Client: My target is a BrnT family toxin from Cyanophyceae, possibly just one domain of it. The site spans several strands, a stretch of helix and nearby loops.

The target sequence is: MFPLQKEAEMVFFDPLAIHDLDPGCITEERFIAVGMGNMGSLLVVIYTLRGEVIRLISARRATKQERKTYEKGI

My starting nanobody is: EVQLVESGGGLVQTGDSLRLSCAASGSISRIIIMAWFRQAPGKQRELVARVISNGSTNYADFAKVRFTISRDTAKQTVYLQMSSLRPEDTAVYYCAVTVFRGTYWGQGTQVTVSS

Co-folded model of the target and the binder:
Amino acid sequence: MFPLQKEAEMVFFDPLAIHDLDPGCITEERFIAVGMGNMGSLLVVIYTLRGEVIRLISARRATKQERKTYEKGI
Amino acid sequence: EVQLVESGGGLVQTGDSLRLSCAASGSISRIIIMAWFRQAPGKQRELVARVISNGSTNYADFAKVRFTISRDTAKQTVYLQMSSLRPEDTAVYYCAVTVFRGTYWGQGTQVTVSS
């Protein structure tokens, strides 16, 4: 379990989270989510489907530019 | 739990079009990905197309030109428009819906394309 994993899981319950394909990985399909964690931080979460289950790969706090993109989708 | 109902399959001729529908119902967590897969006799199940919750789509190479995935978010329904059908498209087509905890599968709808 990586340090932000529990907070990152809460992104998947943010109804405003933005999900997309991760353009930076061509060797496997990865996805990116931008959404709110439970402690009020906007996070960027990278995930994949392992079999039929979402597997979180990494999470970090969003940059100012990523926050602007999230806020425009609101 | 989530229930998925596919419809729109059938027997058609080469060159015809079909539109498949899949409606999701039940106690649904936020849907993140909706997808169509297919499985021909004797072959492994393969992805046809996905739509991500932001509207982005992703297609298998064989589907990129002839098939279009779309969704109606209000009805929690995903569609697959299939055009210029060929005998090699004959398969059972399955709807899949992914939420955080896992993926739900429909029972499948048969598409048969005759010469």
């Amino acid at each position: 379990m990586f340090p932000l994993q529990k907070e990152a899981e809460m992104v998947f319950f943010d109804p405003l989270a933005i999900h997309d394909l991760d353009p930076g990985c061509i060797t496997e399909e990865r996805f990116i989510a931008v959404g709110m964690g439970n402690m009020g931080s906007l996070l960027v979460v990278i995930y994949t489907l392992r079999g039929e289950v979402i597997r979180l790969i990494s999470a970090r706090r969003a940059t100012k530019q990523e926050r602007k993109t999230y806020e425009k989708g609101i | 739990e989530v229930q998925l109902v596919e419809s729109g399959g059938g027997l058609v001729q080469t060159g015809d079009s079909l539109r498949l529908s899949c409606a999701a119902s039940g106690s649904i967590s936020r849907i993140i990905i909706m997808a169509w897969f297919r499985q021909a006799p004797g072959k492994q199940r393969e992805l046809v197309a996905r739509v991500i919750s932001n509207g982005s789509t992703n297609y298998a190479d064989f589907a990129k030109v002839r098939f279009t995935i779309s969704r109606d978010t209000a009805k929690q329904t995903v569609y697959l428009q299939m055009s210029s059908l060929r005998p090699e498209d004959t398969a059972v087509y399955y709807c899949a819906v992914t939420v955080f905890r896992g993926t739900y599968w429909g029972q499948g709808t048969q598409v048969t394309v005759s010469s």

Consultant: Every structure and outcome here comes from comparing computed models of the interface, with nothing measured. Residues are numbered sequentially along each chain, without an antibody numbering scheme.

Client: Evaluate F100I in CDR3: better binder, worse binder, or equivalent?

Consultant: A worse binder, by prediction. The binder's Phe100 rests against target Glu9, Phe12, Phe13 and Ile54, a largely hydrophobic patch. The isoleucine variant has no reliable pose, so its contacts are unknown. The starting design remains the incumbent, our best so far.

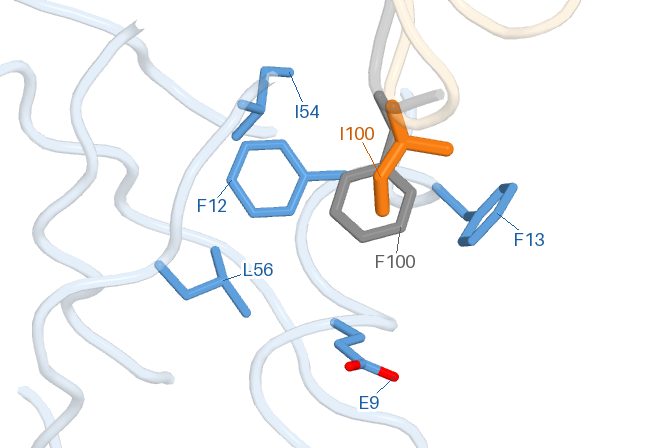
F100I beside target Glu9, Phe12, Phe13 and Ile54, with the old side chain gray, the new one orange and target residues blue. Only one of the repeated predictions is pictured each time, with dashes for its possible hydrogen bonds; the text follows the consensus of the predictions, so the two can differ.

Client: Up, down, or flat: how does R50K in CDR2 affect binding?

Consultant: Down, in the model. The binder's Arg50 forms a salt bridge with target Glu29 and leans on target Phe31. Lysine keeps the charge but cannot be placed with confidence, which suggests that arginine's broad, flat tip matters too. Arg50 stays.

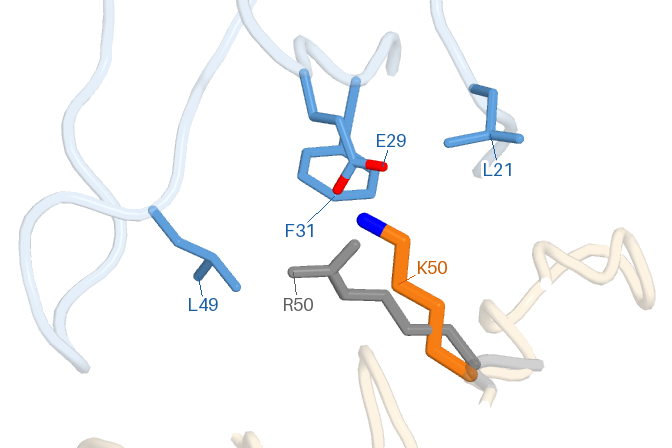
R50K laid onto the earlier pose, near target Glu29 and Phe31.

Client: Would R30I, N54G and F100P together tighten or loosen the grip?

Consultant: They are predicted to loosen it, so none is kept. In the incumbent, Arg30 hydrogen-bonds to the backbone of target Asp14 and Ala17, and Asn54 to the target's Asp20 and His19 backbone. Those side chains go along with the Phe100 ring, and no dependable pose remains to apportion the blame.

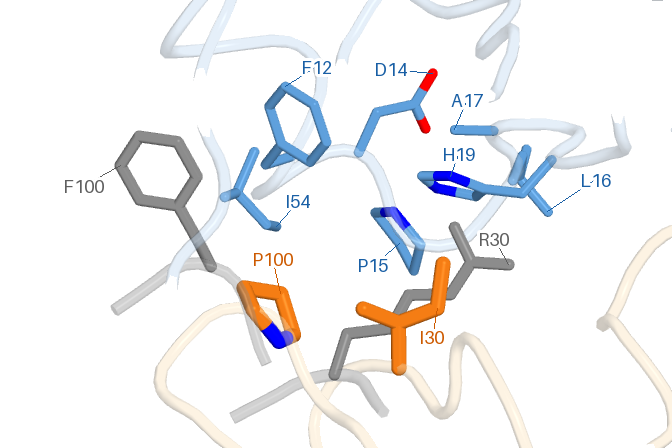
R30I and F100P with target Phe12, Asp14, Pro15, Ala17 and Ile54.

Client: Does R30P in CDR1 reduce affinity for the target?

Consultant: No, it raises the predicted affinity, and this variant becomes the incumbent. Arginine's hydrogen bonds and its contact with target Pro15 give way to proline lying against target Phe13. Proline may stiffen the loop in a useful shape while offering a nonpolar surface to that ring.

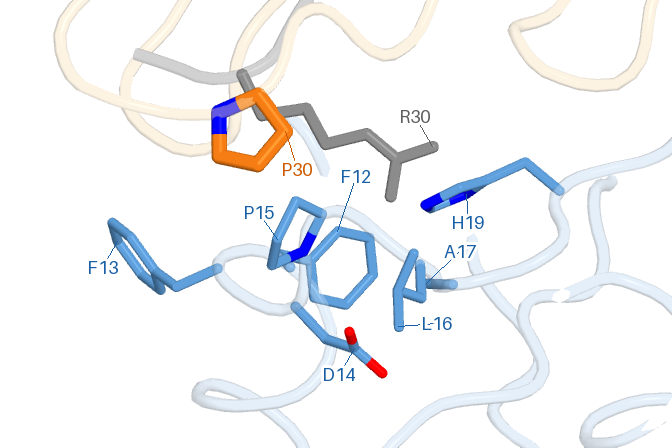
R30P with target Phe13, Asp14, Pro15 and Ala17.

Client: Is the F100R variant better, worse, or equivalent?

Consultant: A far worse binder, as modelled, so it is dropped. The ring's contacts with target Phe12, Phe13 and Ile54 have no clear replacement, since the pose is uncertain. A charge probably suits this oily patch poorly, even with target Glu9 nearby.

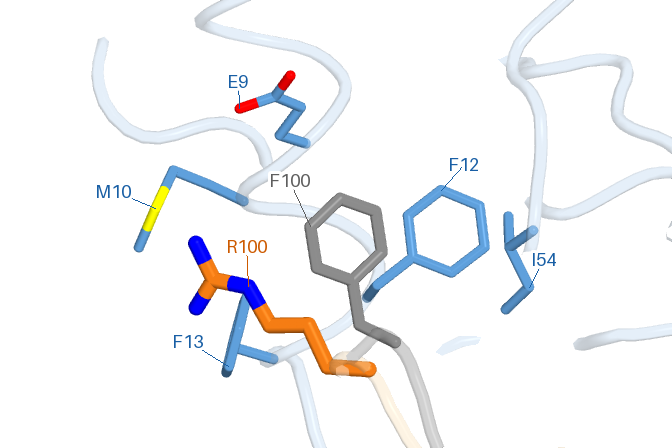
F100R laid onto the earlier pose, near target Glu9, Phe12, Phe13 and Ile54.

Client: Does binding go up, down, or stay flat with I32T in CDR1?

Consultant: Predicted binding goes sharply down. The binder's Ile32 nestles against target Phe12 and His19. Threonine is also branched, but smaller and polar, and yields no trustworthy pose. The position seems to need nonpolar bulk, and Ile32 stays.

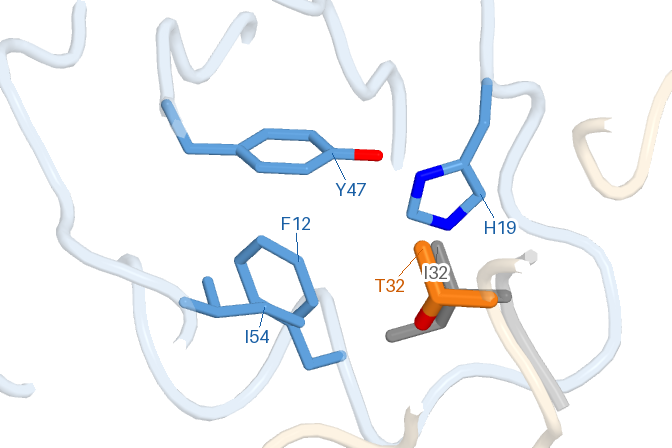
I32T with target Phe12, His19, Tyr47 and Ile54.

Client: Would R50V tighten or loosen the hold?

Consultant: Loosen it greatly, the prediction says. Valine is short and uncharged, so it cannot reproduce the salt bridge to target Glu29, and the binder finds no settled position. As with lysine, I infer that arginine's reach and shape count. The incumbent stands.

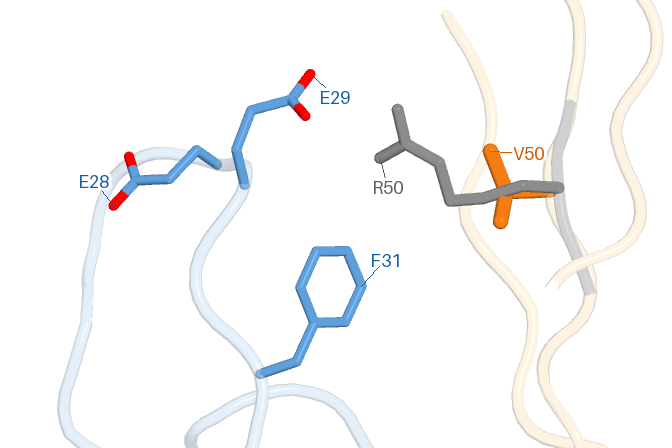
R50V laid onto the earlier pose, near target Glu28, Glu29 and Phe31.

Client: Does P30F reduce the binder's affinity?

Consultant: Yes, computed affinity falls steeply, so Pro30 stays. Proline touches target Phe13, whereas the phenylalanine variant has no credible placement. Since both are nonpolar, proline's compactness or backbone constraint is probably what helps.

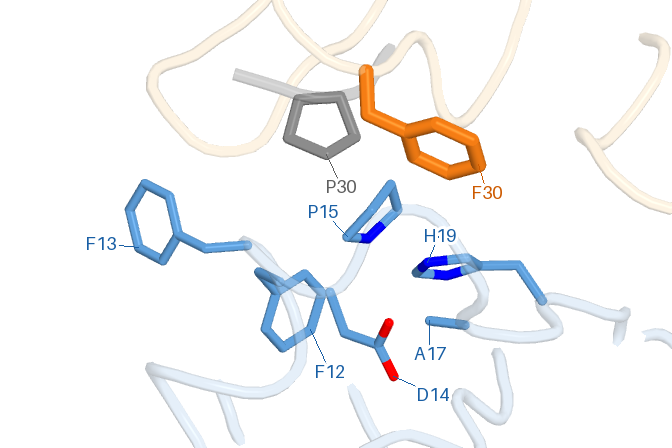
P30F with target Phe12, Phe13 and Pro15.

Client: Evaluate S29Y, R50F and F100N together: better, worse, or equivalent?

Consultant: Far worse in predicted binding, and all are discarded. The incumbent's Ser29 and Phe100 both meet target Phe13, while its Arg50 pairs with target Glu29. Removing that charge and making position 100 polar are plausible costs, but the pose is unresolved and the mutations cannot be separated.

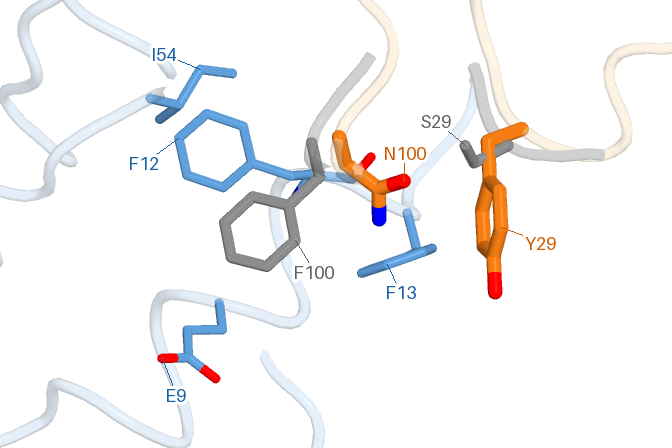
F100N and S29Y laid onto the earlier pose, near target Glu9, Phe12, Phe13 and Ile54.

Client: Up, down, or flat for I33F in CDR1?

Consultant: Modelled binding goes up, making this the incumbent. Isoleucine contacts target Phe31 and Leu49; phenylalanine keeps both and also reaches target Tyr47. The larger ring likely fills this aromatic, hydrophobic surface better, although the binder's Arg50 loses its contact with target Phe31.

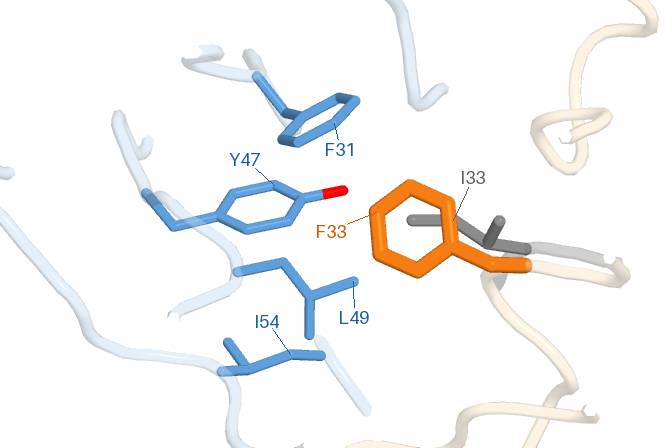
I33F with target Phe31, Tyr47, Leu49 and Ile54.

Client: Would N58R in CDR2 tighten or loosen the grip?

Consultant: Tighten it, by prediction, and it is carried forward. Asparagine only grazes target Glu29, while the longer, positive arginine forms a salt bridge with it, the likely source of the gain. Elsewhere, binder Phe33 picks up target Ile54, and binder Arg50 picks up target Leu49.

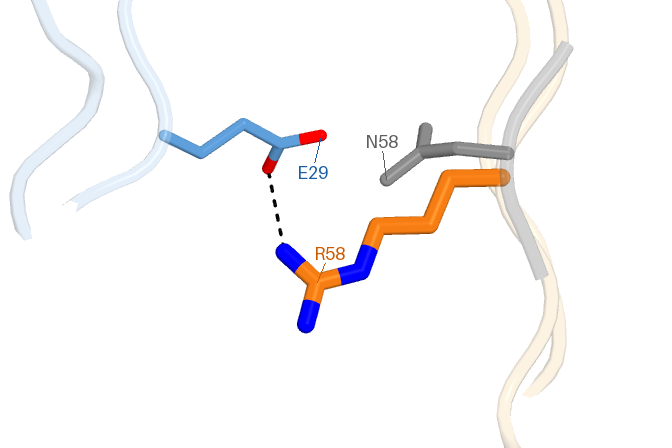
N58R with target Glu29.

Client: On this incumbent, does F100I reduce affinity?

Consultant: Yes, the expected affinity drops a long way, and the variant is set aside. Isoleucine still meets target Phe12, Phe13 and Ile54, but misses target Glu9 and Leu56, which the ring now reaches. Its smaller footprint may be the cost in this setting.

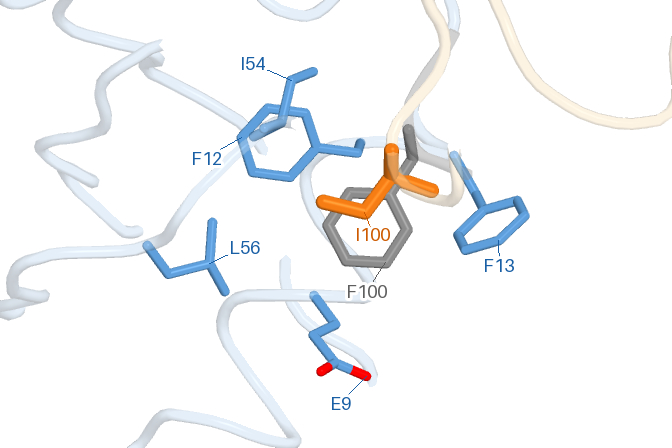
F100I with target Glu9, Phe12, Phe13, Ile54 and Leu56.

Client: Does F33N make a better, worse, or equivalent binder?

Consultant: A far worse one, as computed. Asparagine keeps target Leu49 but gives up target Phe31, Tyr47 and Ile54. Other contacts shift as well: binder Trp105 loses its hydrogen bond to target Glu52, while binder Thr98 gains one to that residue's backbone. A small polar side chain apparently covers the hydrophobic surface poorly, so Phe33 stays.

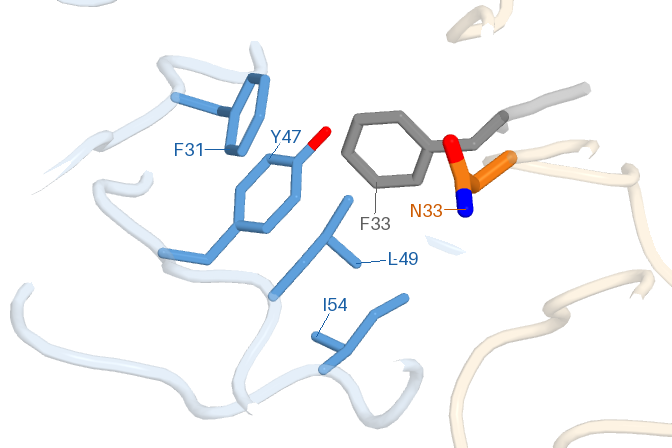
F33N with target Phe31, Tyr47, Leu49 and Ile54.

Client: Up, down, or flat when S29I, G55N and F100I come together?

Consultant: Up, in predicted binding, and all three enter the incumbent. Binder Ile29 touches target Phe13 as serine does, and position 55 has no lasting target contact either way. Binder Ile100 again keeps target Phe12, Phe13 and Ile54 while losing Glu9 and Leu56.

Because F100I alone hurts this same design, one or both of the other mutations must compensate. A more hydrophobic neighbour for target Phe13 is plausible, but the contacts do not settle it.

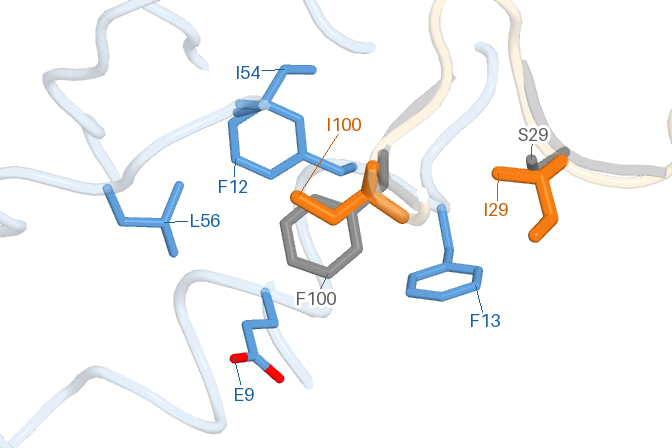
F100I and S29I with target Glu9, Phe12, Phe13, Ile54 and Leu56.

Client: Would S53L in CDR2 tighten or loosen the hold?

Consultant: Loosen it, in the model, so Ser53 stays. Serine only brushes target His19, whereas leucine sits against it, and binder Asn54 gains packing with target His19 and Asp20. These added contacts do not explain the decline.

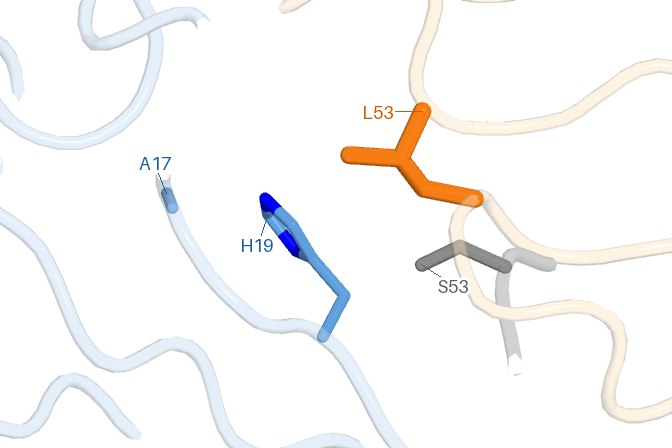
S53L with target Ala17 and His19.

Client: Do I32Q, I52D and R58Y together reduce affinity?

Consultant: Yes, severely by prediction, and none is kept. The incumbent's Ile32 now contacts target Phe12, His19, Tyr47 and Ile54, its Ile52 contacts target His19 and Phe31, and its Arg58 pairs with target Glu29. The variant has no convincing pose. Polar groups in those packing positions and the missing positive charge could each contribute.

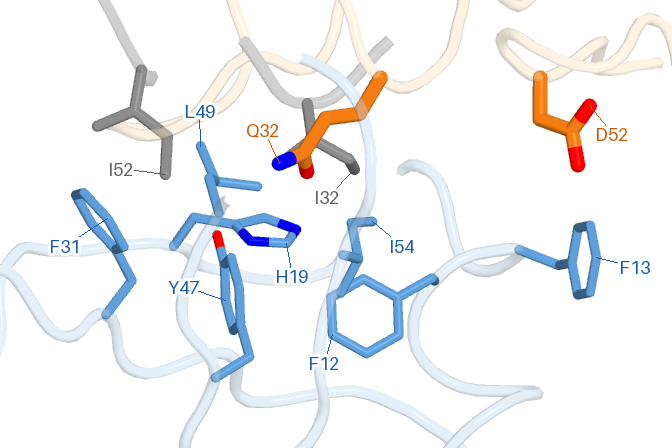
I32Q and I52D with target Phe12, His19, Phe31, Tyr47 and Ile54.

Client: Evaluate I32L alone: better, worse, or equivalent?

Consultant: Far worse, in modelled binding. Leucine retains target Phe12 and Ile54 but loses target His19 and Tyr47, though binder Asn54 gains packing on that histidine. Leucine matches isoleucine in size and is similarly hydrophobic, so the branching probably decides the fit. Ile32 stays.

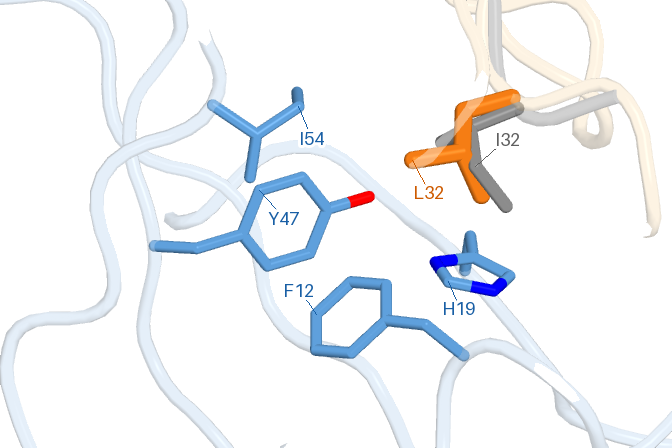
I32L with target Phe12, His19, Tyr47 and Ile54.

Client: How does binding move with I32L, F33S and R58K: up, down, or flat?

Consultant: Far down, as predicted, leaving the incumbent in place. Binder Ile32 and Phe33 both rest on target Tyr47 and Ile54, and binder Arg58 bridges to target Glu29; the variant's contacts are too uncertain to read. I32L already hurts alone and serine removes a ring, but lysine's own effect is unknown.

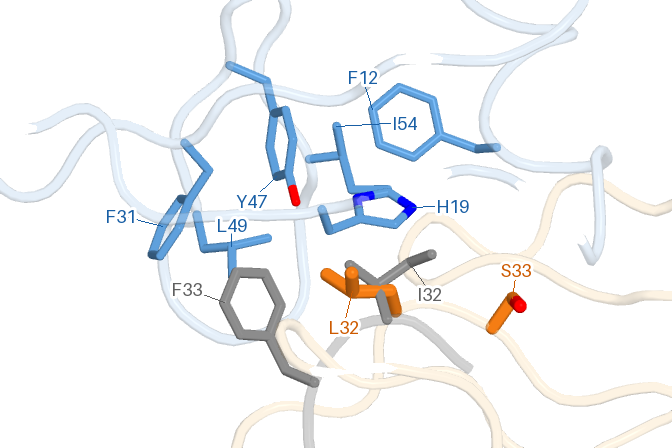
I32L and F33S with target Phe12, His19, Phe31, Tyr47 and Leu49.

Client: Would P30R, R58N and T103M tighten or loosen the grip?

Consultant: They are expected to loosen it greatly, and are dropped. In the incumbent, Pro30 lies against target Phe13 and Pro15, Arg58 pairs with target Glu29, and Thr103 hydrogen-bonds to the backbone of target Glu52. No firm pose emerges for the variant. Undoing two earlier gains could account for the loss, so T103M cannot be judged separately.

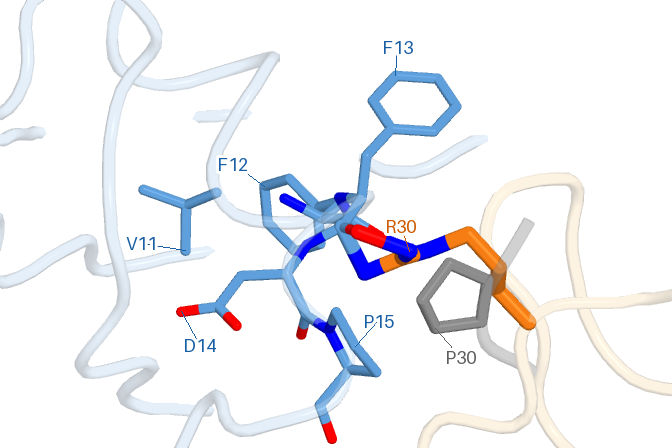
P30R with target Phe12, Phe13, Asp14 and Pro15.

Client: Which design comes out best overall?

Consultant: The incumbent carrying S29I, R30P, I33F, G55N, N58R and F100I. It is predicted to bind far better than the start, with a confidently modelled interface.

Its sequence is: EVQLVESGGGLVQTGDSLRLSCAASGSIIPIIFMAWFRQAPGKQRELVARVISNNSTRYADFAKVRFTISRDTAKQTVYLQMSSLRPEDTAVYYCAVTVIRGTYWGQGTQVTVSS

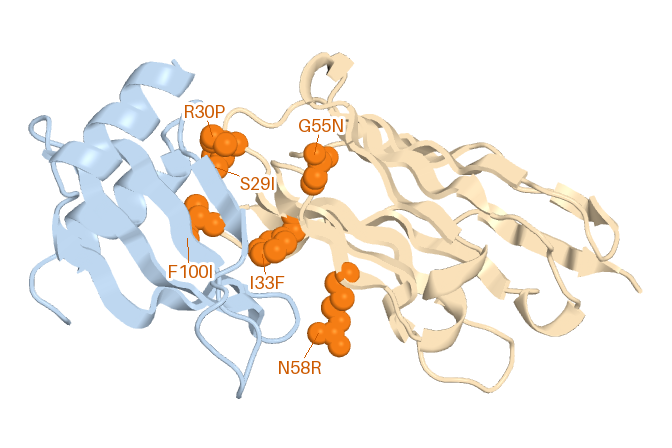
The whole final complex, with the target pale blue, the binder pale orange and side chains that differ from the start as orange spheres.

Client: So what does this target want from a binder?

Consultant: The predictions favor a closely fitted hydrophobic centre. In CDR1, that means isoleucine at 32 against target Phe12, His19, Tyr47 and Ile54, and an aromatic ring at 33 over target Phe31, Tyr47 and Leu49. Compact Pro30 sits beside target Phe13 and Pro15. Binder position 100 suits a hydrophobic side chain against target Phe12 and Phe13: phenylalanine fares better in single comparisons, and isoleucine comes out ahead only alongside S29I and G55N.

Around that centre, they favor arginines at binder positions 50 and 58, paired with target Glu29. The best design also keeps Ile52 and Thr98 as packing residues, and hydrogen bonds from Asn54 to target His19, Ser56 to target Asp20, and Thr103 and Trp105 to target Glu52, though no variant tests these individually.

The predictions argue against polar or charged side chains at binder positions 32, 33 and 100, phenylalanine at 30, leucine at 53, and replacing Arg50. Even conservative mutations such as I32L and R50K weaken modelled binding, so this surface appears to select for side-chain shape as well as chemistry.